# Designing a nanobody against a Luteibacter monooxygenase

The target is antibiotic biosynthesis monooxygenase from Luteibacter.

Target sequence: MARTFVVGVRLLAGSREEDVVERIRDALNIAREKGLMTRKDIYISRTEAGHILVIAELSSVRSIEAMDEDPDLQEAISRISGVAEAFPLHTLIEFSAARVTFEAIGP

Starting nanobody, numbered sequentially like the target: EVQLVESGGGLVQPGGSLRLSCAASGGIRSYSYIGWFRQAPGKEREFVAAISWSNGNTAYADSVKGRFTISADNSKNTAYLQMNSLKPEDTAVYYCAKILWGYPFDWGQGTLVTVSS

Predicted complex (target, then binder):
Amino acid sequence: MARTFVVGVRLLAGSREEDVVERIRDALNIAREKGLMTRKDIYISRTEAGHILVIAELSSVRSIEAMDEDPDLQEAISRISGVAEAFPLHTLIEFSAARVTFEAIGP
Amino acid sequence: EVQLVESGGGLVQPGGSLRLSCAASGGIRSYSYIGWFRQAPGKEREFVAAISWSNGNTAYADSVKGRFTISADNSKNTAYLQMNSLKPEDTAVYYCAKILWGYPFDWGQGTLVTVSS
């Protein structure tokens, strides 16, 4: 059963948002090529605190386990971790409000 | 393929302390978190605390902030949960899990913590 996932990503000091987004898209495209993501659009947005919010659809609940075990995805995710850090979603300051909005990061 | 084993649970009086261990046999990816969750009888499993394997950043549920401390010893592939000022409402089976991008997986078998006078 397909699953929507939402993840927060914080830029490391000295990192460029454009580079982080590119590495995120690369990893998600690899996951899609391997059937771990559906063909639905991937949404990447900027939070008010300058963090990145990623919304995408996994093919199943087991896709995360498969990503953790796949050497190509291990490498792709490692490239993200060199410039950014994923963090627990509930720690976003935006989620302390009753309503939240985020700025979409192009195209 | 990673096996997580919890230990350190037991019976403790209110106000007491316990330290839980979560040992990983297969190693933890540097980009992952290790987290503790708990499930009281008749309730859903809830998040307790998590720690980043790469930089040690932590997160806590509001109900345990100031009382619980998560830590890691990467050389031993082990995460610890120091639980102080325990209350009866902390009674639960405590599970550890790997966390990738906020999603827990590869759950341990759990260790029972009972806080009772």

All structures and effects on binding described here are computed, and none has been measured.

## 1. What does Tyr103→Ile do to the binder?

Predicted affinity decreases. Tyr103, in the binder's CDR3 loop, rests against target Phe5 and Ile64 and hydrogen-bonds to the backbone of target Val6. With isoleucine, no reliable pose emerges, perhaps because a shorter side chain without ring or hydroxyl cannot maintain these contacts. The starting sequence remains the working design.

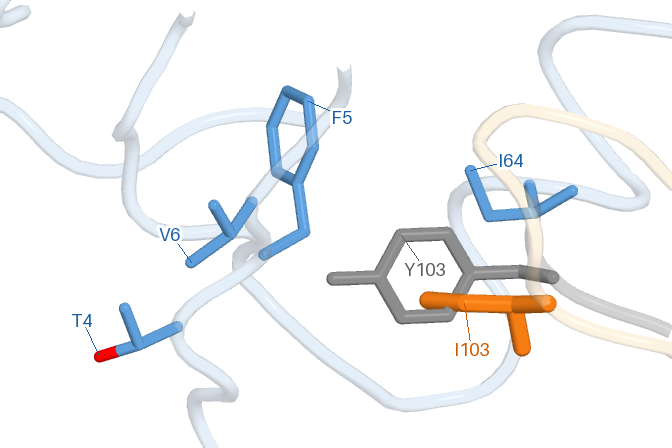
Tyr103→Ile on the earlier pose, with the old side chain gray, the new one orange, and target Phe5, Val6 and Ile64 blue. Here and below, any dashes link polar atoms that lie close in one sampled model; only those that persist from model to model count as bonds in the text.

## 2. How does Tyr33→Thr/Ser52→Asn fare?

The pair is predicted to improve binding. In CDR1, Thr33 gives up tyrosine's hydrogen bonds to target Glu85 and the Ala86 backbone, while Asn52 in CDR2 only grazes Glu85, as serine did. Elsewhere, binder Arg29 and Tyr31 gain hydrogen bonds to target Gln74 and Asp68, respectively, though binder Trp101 leaves target Ile80. The benefit may therefore be indirect. Both changes enter the working design.

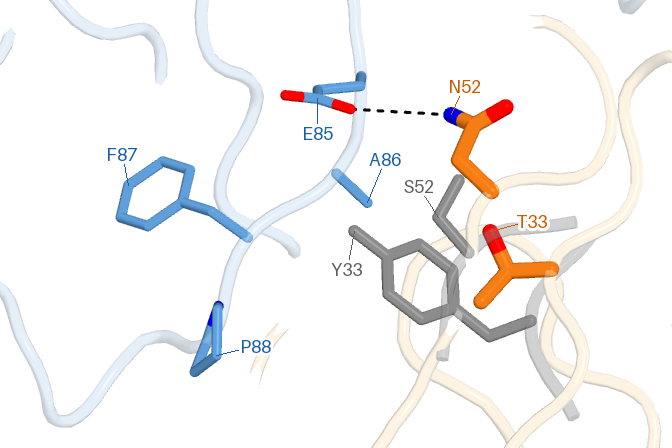
Tyr33→Thr/Ser52→Asn near target Glu85, Ala86 and Phe87.

## 3. What follows from Phe105→Leu?

Predicted affinity rises sharply. In CDR3, phenylalanine lies against the target's helical Ile64, Glu65 and Asp68, and leucine keeps the first two. The binder shifts, bringing its Thr33 onto target Phe87 and its framework Phe47 onto target Pro88 and His90, at the cost of some Arg29 and Trp101 contacts. A smaller hydrophobic side chain seems to allow better seating overall. Leu105 is carried forward.

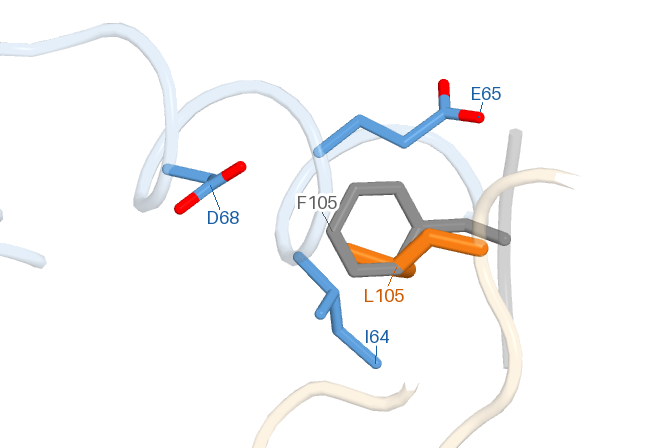
Phe105→Leu beside target Ile64, Glu65 and Asp68.

## 4. What is the effect of Thr58→Val/Gly102→Val?

This candidate is predicted to be strongly deleterious. Binder Thr58 in CDR2 only brushes target Phe87, and Gly102 in CDR3 skims the target's Ala86–Pro88 loop. The variant has no dependable pose. Valine might crowd the space glycine leaves or restrict the CDR3 backbone, but the two changes cannot be separated. Neither is kept.

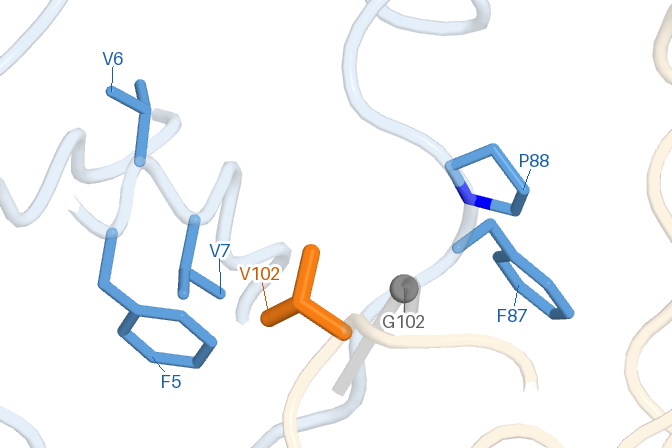
Gly102→Val on the earlier pose, near target Val6, Phe87 and Pro88.

## 5. How does the design respond to Gly102→Pro/Tyr103→Phe?

Predicted binding is greatly reduced, and the binder cannot be placed with confidence. Proline constrains the CDR3 backbone where glycine is flexible. Phenylalanine retains the ring that meets target Phe5 and Ile64, but lacks a hydroxyl for hydrogen bonding. Either change could be responsible, and both are dropped.

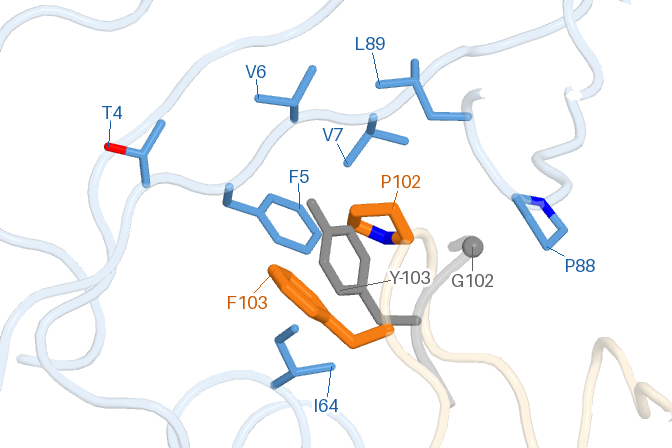
Gly102→Pro/Tyr103→Phe on the earlier pose, near target Phe5, Val6, Ile64 and Pro88.

## 6. What happens with Tyr31→Gly/Leu105→Glu?

Predicted affinity falls steeply. Binder Tyr31 hydrogen-bonds to target Asp68 and covers Gln74, Ile77 and Ser78, while binder Leu105 meets target Ile64 and Glu65. The variant docks differently, with neither new residue in steady contact. Glycine removes a broad packing surface, and glutamate may be repelled by the target's acidic Glu65 and Asp68. The working design stands.

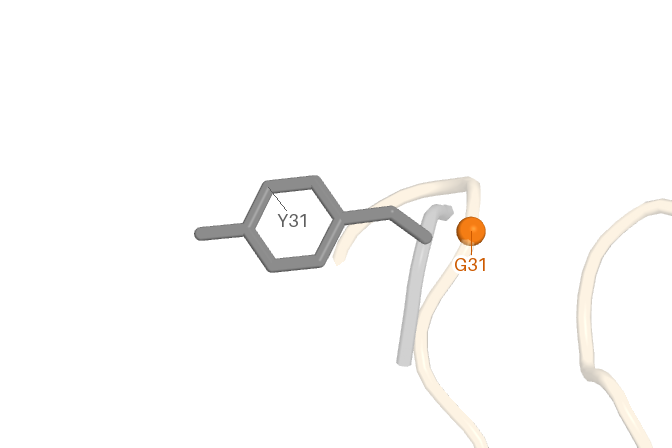
Tyr31→Gly with the old binder laid onto the new pose, where no target residue is close enough to draw.

## 7. What does Trp101→Phe mean for binding?

It is predicted to impair binding severely. The CDR3 tryptophan nestles against target Val7, on a strand, and Ile80, in a helix. Phenylalanine yields no trustworthy pose. Although also aromatic, its single ring is probably too small to fill this hydrophobic space as well. Trp101 stays.

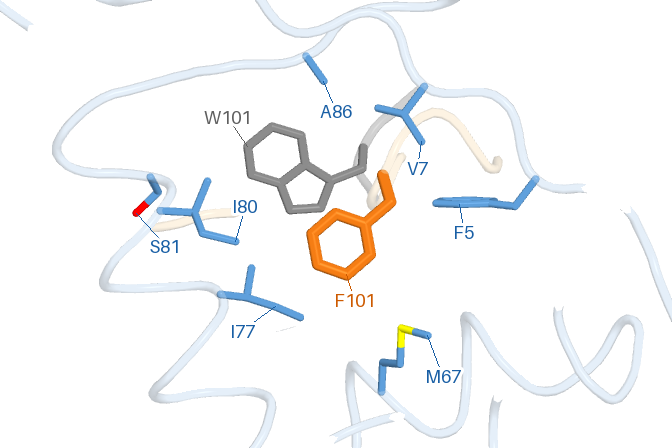
Trp101→Phe on the earlier pose, among target Phe5, Val7, Ile77 and Ile80.

## 8. How does Asn57→Arg/Trp101→Phe compare with the working design?

Predicted affinity is far lower, and the pose is uncertain. Binder Asn57 in CDR2 touches and hydrogen-bonds to target Glu85. Arginine could in principle pair with that acid, but it does not rescue the design. Since Trp101→Phe alone is already damaging, arginine's own effect is unknown. The candidate is set aside.

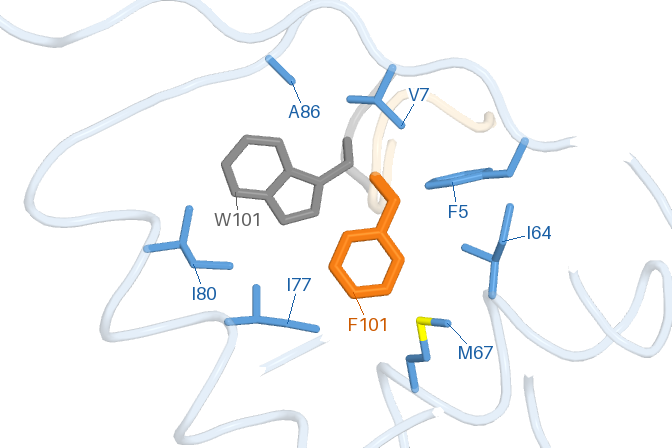
Trp101→Phe on the earlier pose, near target Val7, Met67 and Ile80.

## 9. What comes of Tyr103→Glu?

The change is predicted to be highly deleterious, leaving no well-defined pose. It replaces the binder ring that lies on target Phe5 and Ile64 with a charge, which would be costly to bury there. Together with the isoleucine result, this suggests that neither polarity nor hydrophobicity alone replaces tyrosine. Tyr103 is retained.

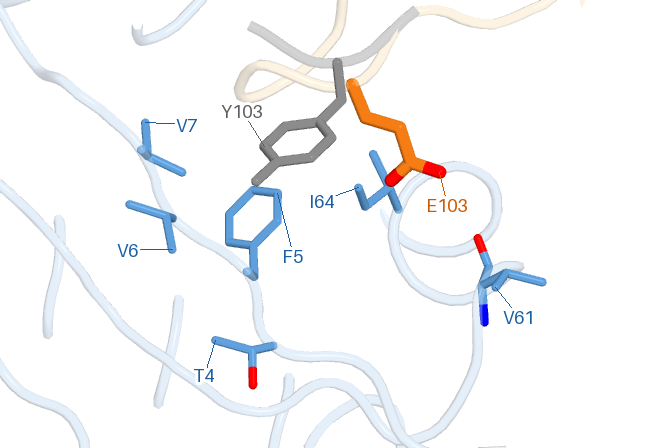
Tyr103→Glu on the earlier pose, near target Phe5, Val6 and Ile64.

## 10. Where does Leu100→Phe/Leu105→Glu take the design?

Predicted affinity decreases greatly. Binder Leu100 fits against target Ile64, Asp68 and Ile77, and Leu105 against Ile64 and Glu65. Neither replacement can be placed reliably. Phenylalanine may be too bulky, and glutamate again brings negative charge toward an acidic helix, though neither is tested alone. Both leucines remain.

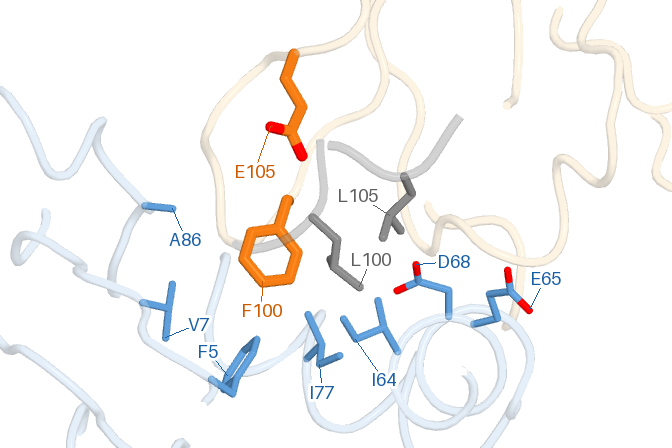
Leu100→Phe/Leu105→Glu near target Ile64, Glu65, Asp68 and Ile77.

## 11. What is the result of Asn57→Ser/Thr58→Pro?

Predicted binding is much reduced, with no convincing pose. Serine may be too short to keep binder Asn57's hydrogen bond to target Glu85. Binder Thr58 has little target contact to lose, but proline could distort the CDR2 backbone. Neither change is adopted.

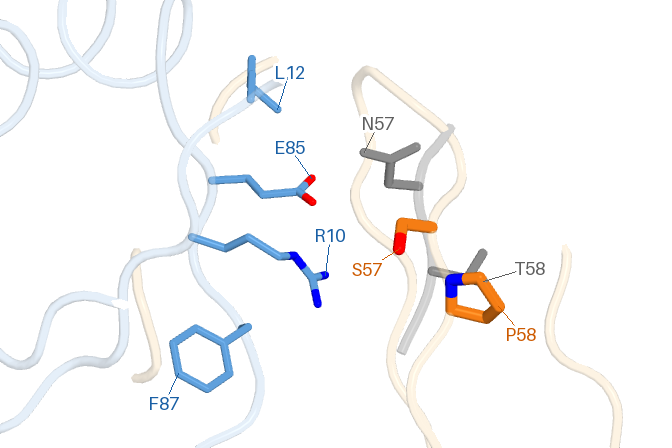
Asn57→Ser/Thr58→Pro near target Arg10, Glu85 and Phe87.

## 12. How does Asn52→His affect the complex?

Predicted affinity drops a long way. In the current working design, binder Asn52 hydrogen-bonds to target Glu85, as do nearby Asn55 and Asn57. With histidine, the pose becomes doubtful. Its ring can also donate a hydrogen bond, but may be too large for this polar cluster. Asn52 is kept.

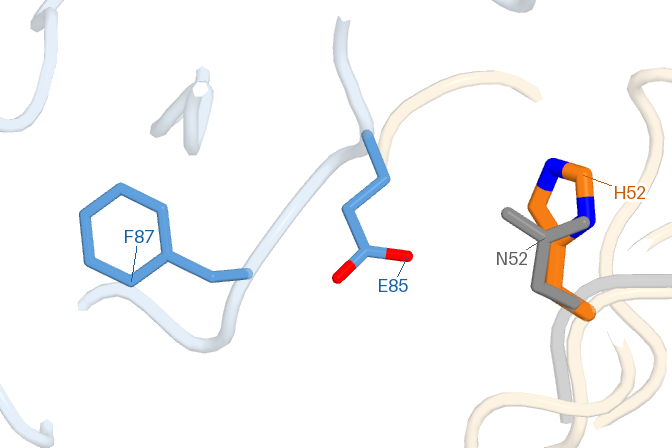
Asn52→His beside target Glu85 and Phe87.

## 13. What does Asn55→Tyr/Tyr103→Arg do?

The combination is predicted to impair binding heavily, and no firm pose is found. Tyrosine adds bulk where binder Asn55 hydrogen-bonds to target Glu85, and arginine brings a charge toward hydrophobic target Phe5 and Ile64. Earlier results cast suspicion on losing Tyr103, but either change may contribute. Both are discarded.

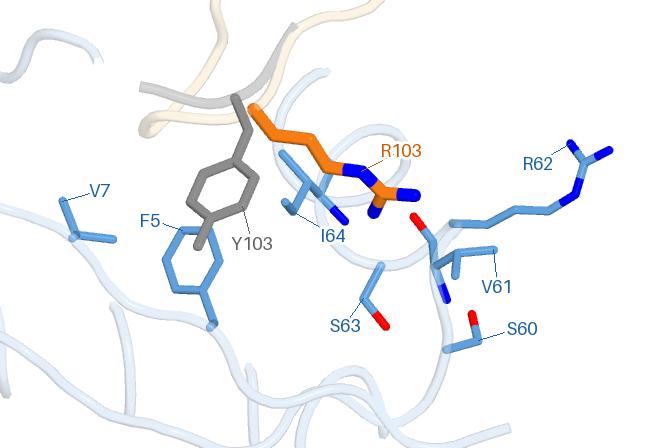
Tyr103→Arg on the earlier pose, near target Phe5, Val61 and Ile64.

## 14. How does Thr33→Ser/Trp101→Phe turn out?

Predicted affinity decreases substantially. Binder Ser33, lacking threonine's methyl group, loses target Phe87. Binder Phe101 touches target Phe5, Val7 and Ile77 but misses Ile80. Binder Ala50 and Ala59 also leave Phe87, and Phe47 leaves target Thr91. Trp101→Phe could account for the decline by itself, so serine's share is unclear. The working design is unchanged.

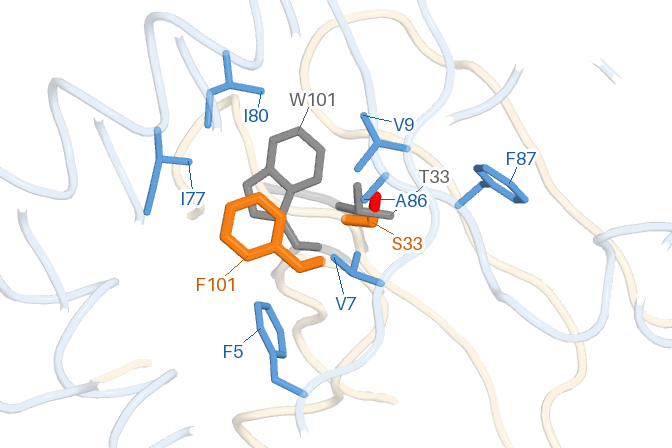
Thr33→Ser/Trp101→Phe near target Val7, Ile77, Ile80 and Phe87.

## 15. What is the effect of Arg29→Ser/Trp101→Ser?

This pair is predicted to be very deleterious. In CDR1, Ser29 loses arginine's packing and hydrogen bond with target Gln74. The binder adopts another pose, in which its Ser101 only grazes target Phe5, Ile64, Met67 and Asp68. Removing the large hydrophobic tryptophan is a likely cause, though not isolated here. Neither serine is kept.

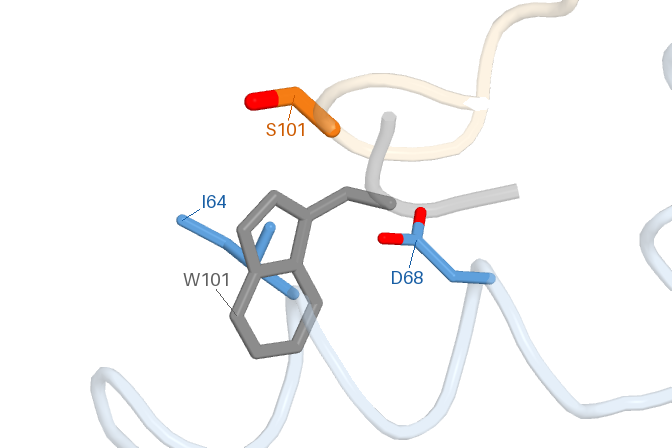
Trp101→Ser with the old binder laid onto the new pose, near target Ile64 and Asp68.

## 16. How does Arg29→Lys/Leu105→Ile fare?

The pair is predicted to be beneficial. Binder Lys29 still lies against target Gln74, without arginine's hydrogen bond. Binder Ile105 keeps target Ile64 and Glu65 and adds Asp68, while Trp101 gains target Leu28 and Met67. Fuller hydrophobic packing may outweigh the lost bond, though neither change can take the credit alone. Both join the working design.

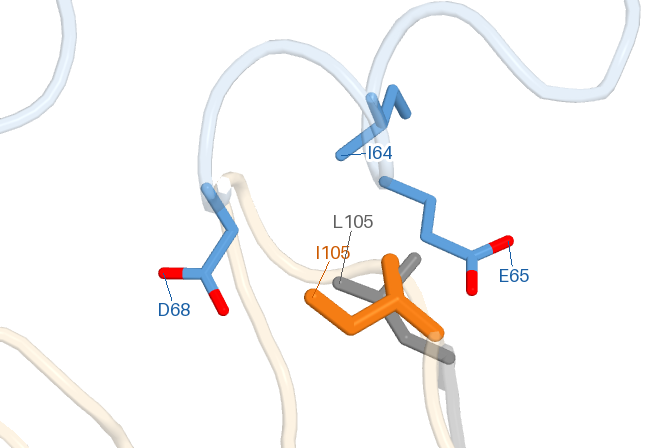
Leu105→Ile beside target Ile64, Glu65 and Asp68.

## What does this target want from a binder?

Candidate 16 is the best design overall. It carries Arg29→Lys/Tyr33→Thr/Ser52→Asn/Phe105→Ile, with a confidently modelled interface and far higher predicted affinity than the start.

Final sequence: EVQLVESGGGLVQPGGSLRLSCAASGGIKSYSTIGWFRQAPGKEREFVAAINWSNGNTAYADSVKGRFTISADNSKNTAYLQMNSLKPEDTAVYYCAKILWGYPIDWGQGTLVTVSS

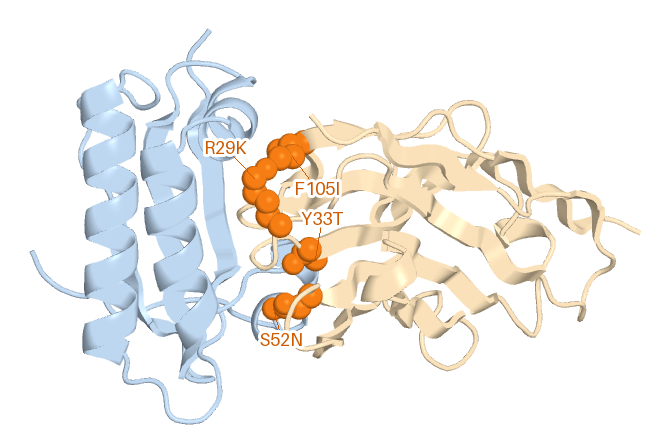
The final complex, with the target pale blue, the binder pale orange and the changed side chains as orange spheres.

The predictions favor a hydrophobic CDR3 core. Binder Trp101 fills a space lined by target Val7, Ile24, Ala27, Leu28, Met67, Ile77 and Ile80. Binder Tyr103 covers target Phe5 and Ile64 and bonds to the Val6 backbone. Medium-sized aliphatic residues suit binder positions 100 and 105, against the target's Ile64–Asp68 helix, where binder Lys98 forms a salt bridge with Asp68.

Around this core, the favored design sets compact hydrogen-bond donors, binder Asn52, Asn55 and Asn57, against target Glu85. Binder Tyr31 bonds to target Asp68, and Lys29 leans on Gln74. Small binder residues Thr33, Ala50 and Ala59 accommodate target Phe87, while framework Phe47 covers target Pro88, His90 and Thr91.

The predictions argue most directly against shrinking binder Trp101, replacing Tyr103 or putting histidine at 52. Glutamate at 105, replacements for Gly102 and proline at 58 also look unfavorable, although each appears only alongside another change.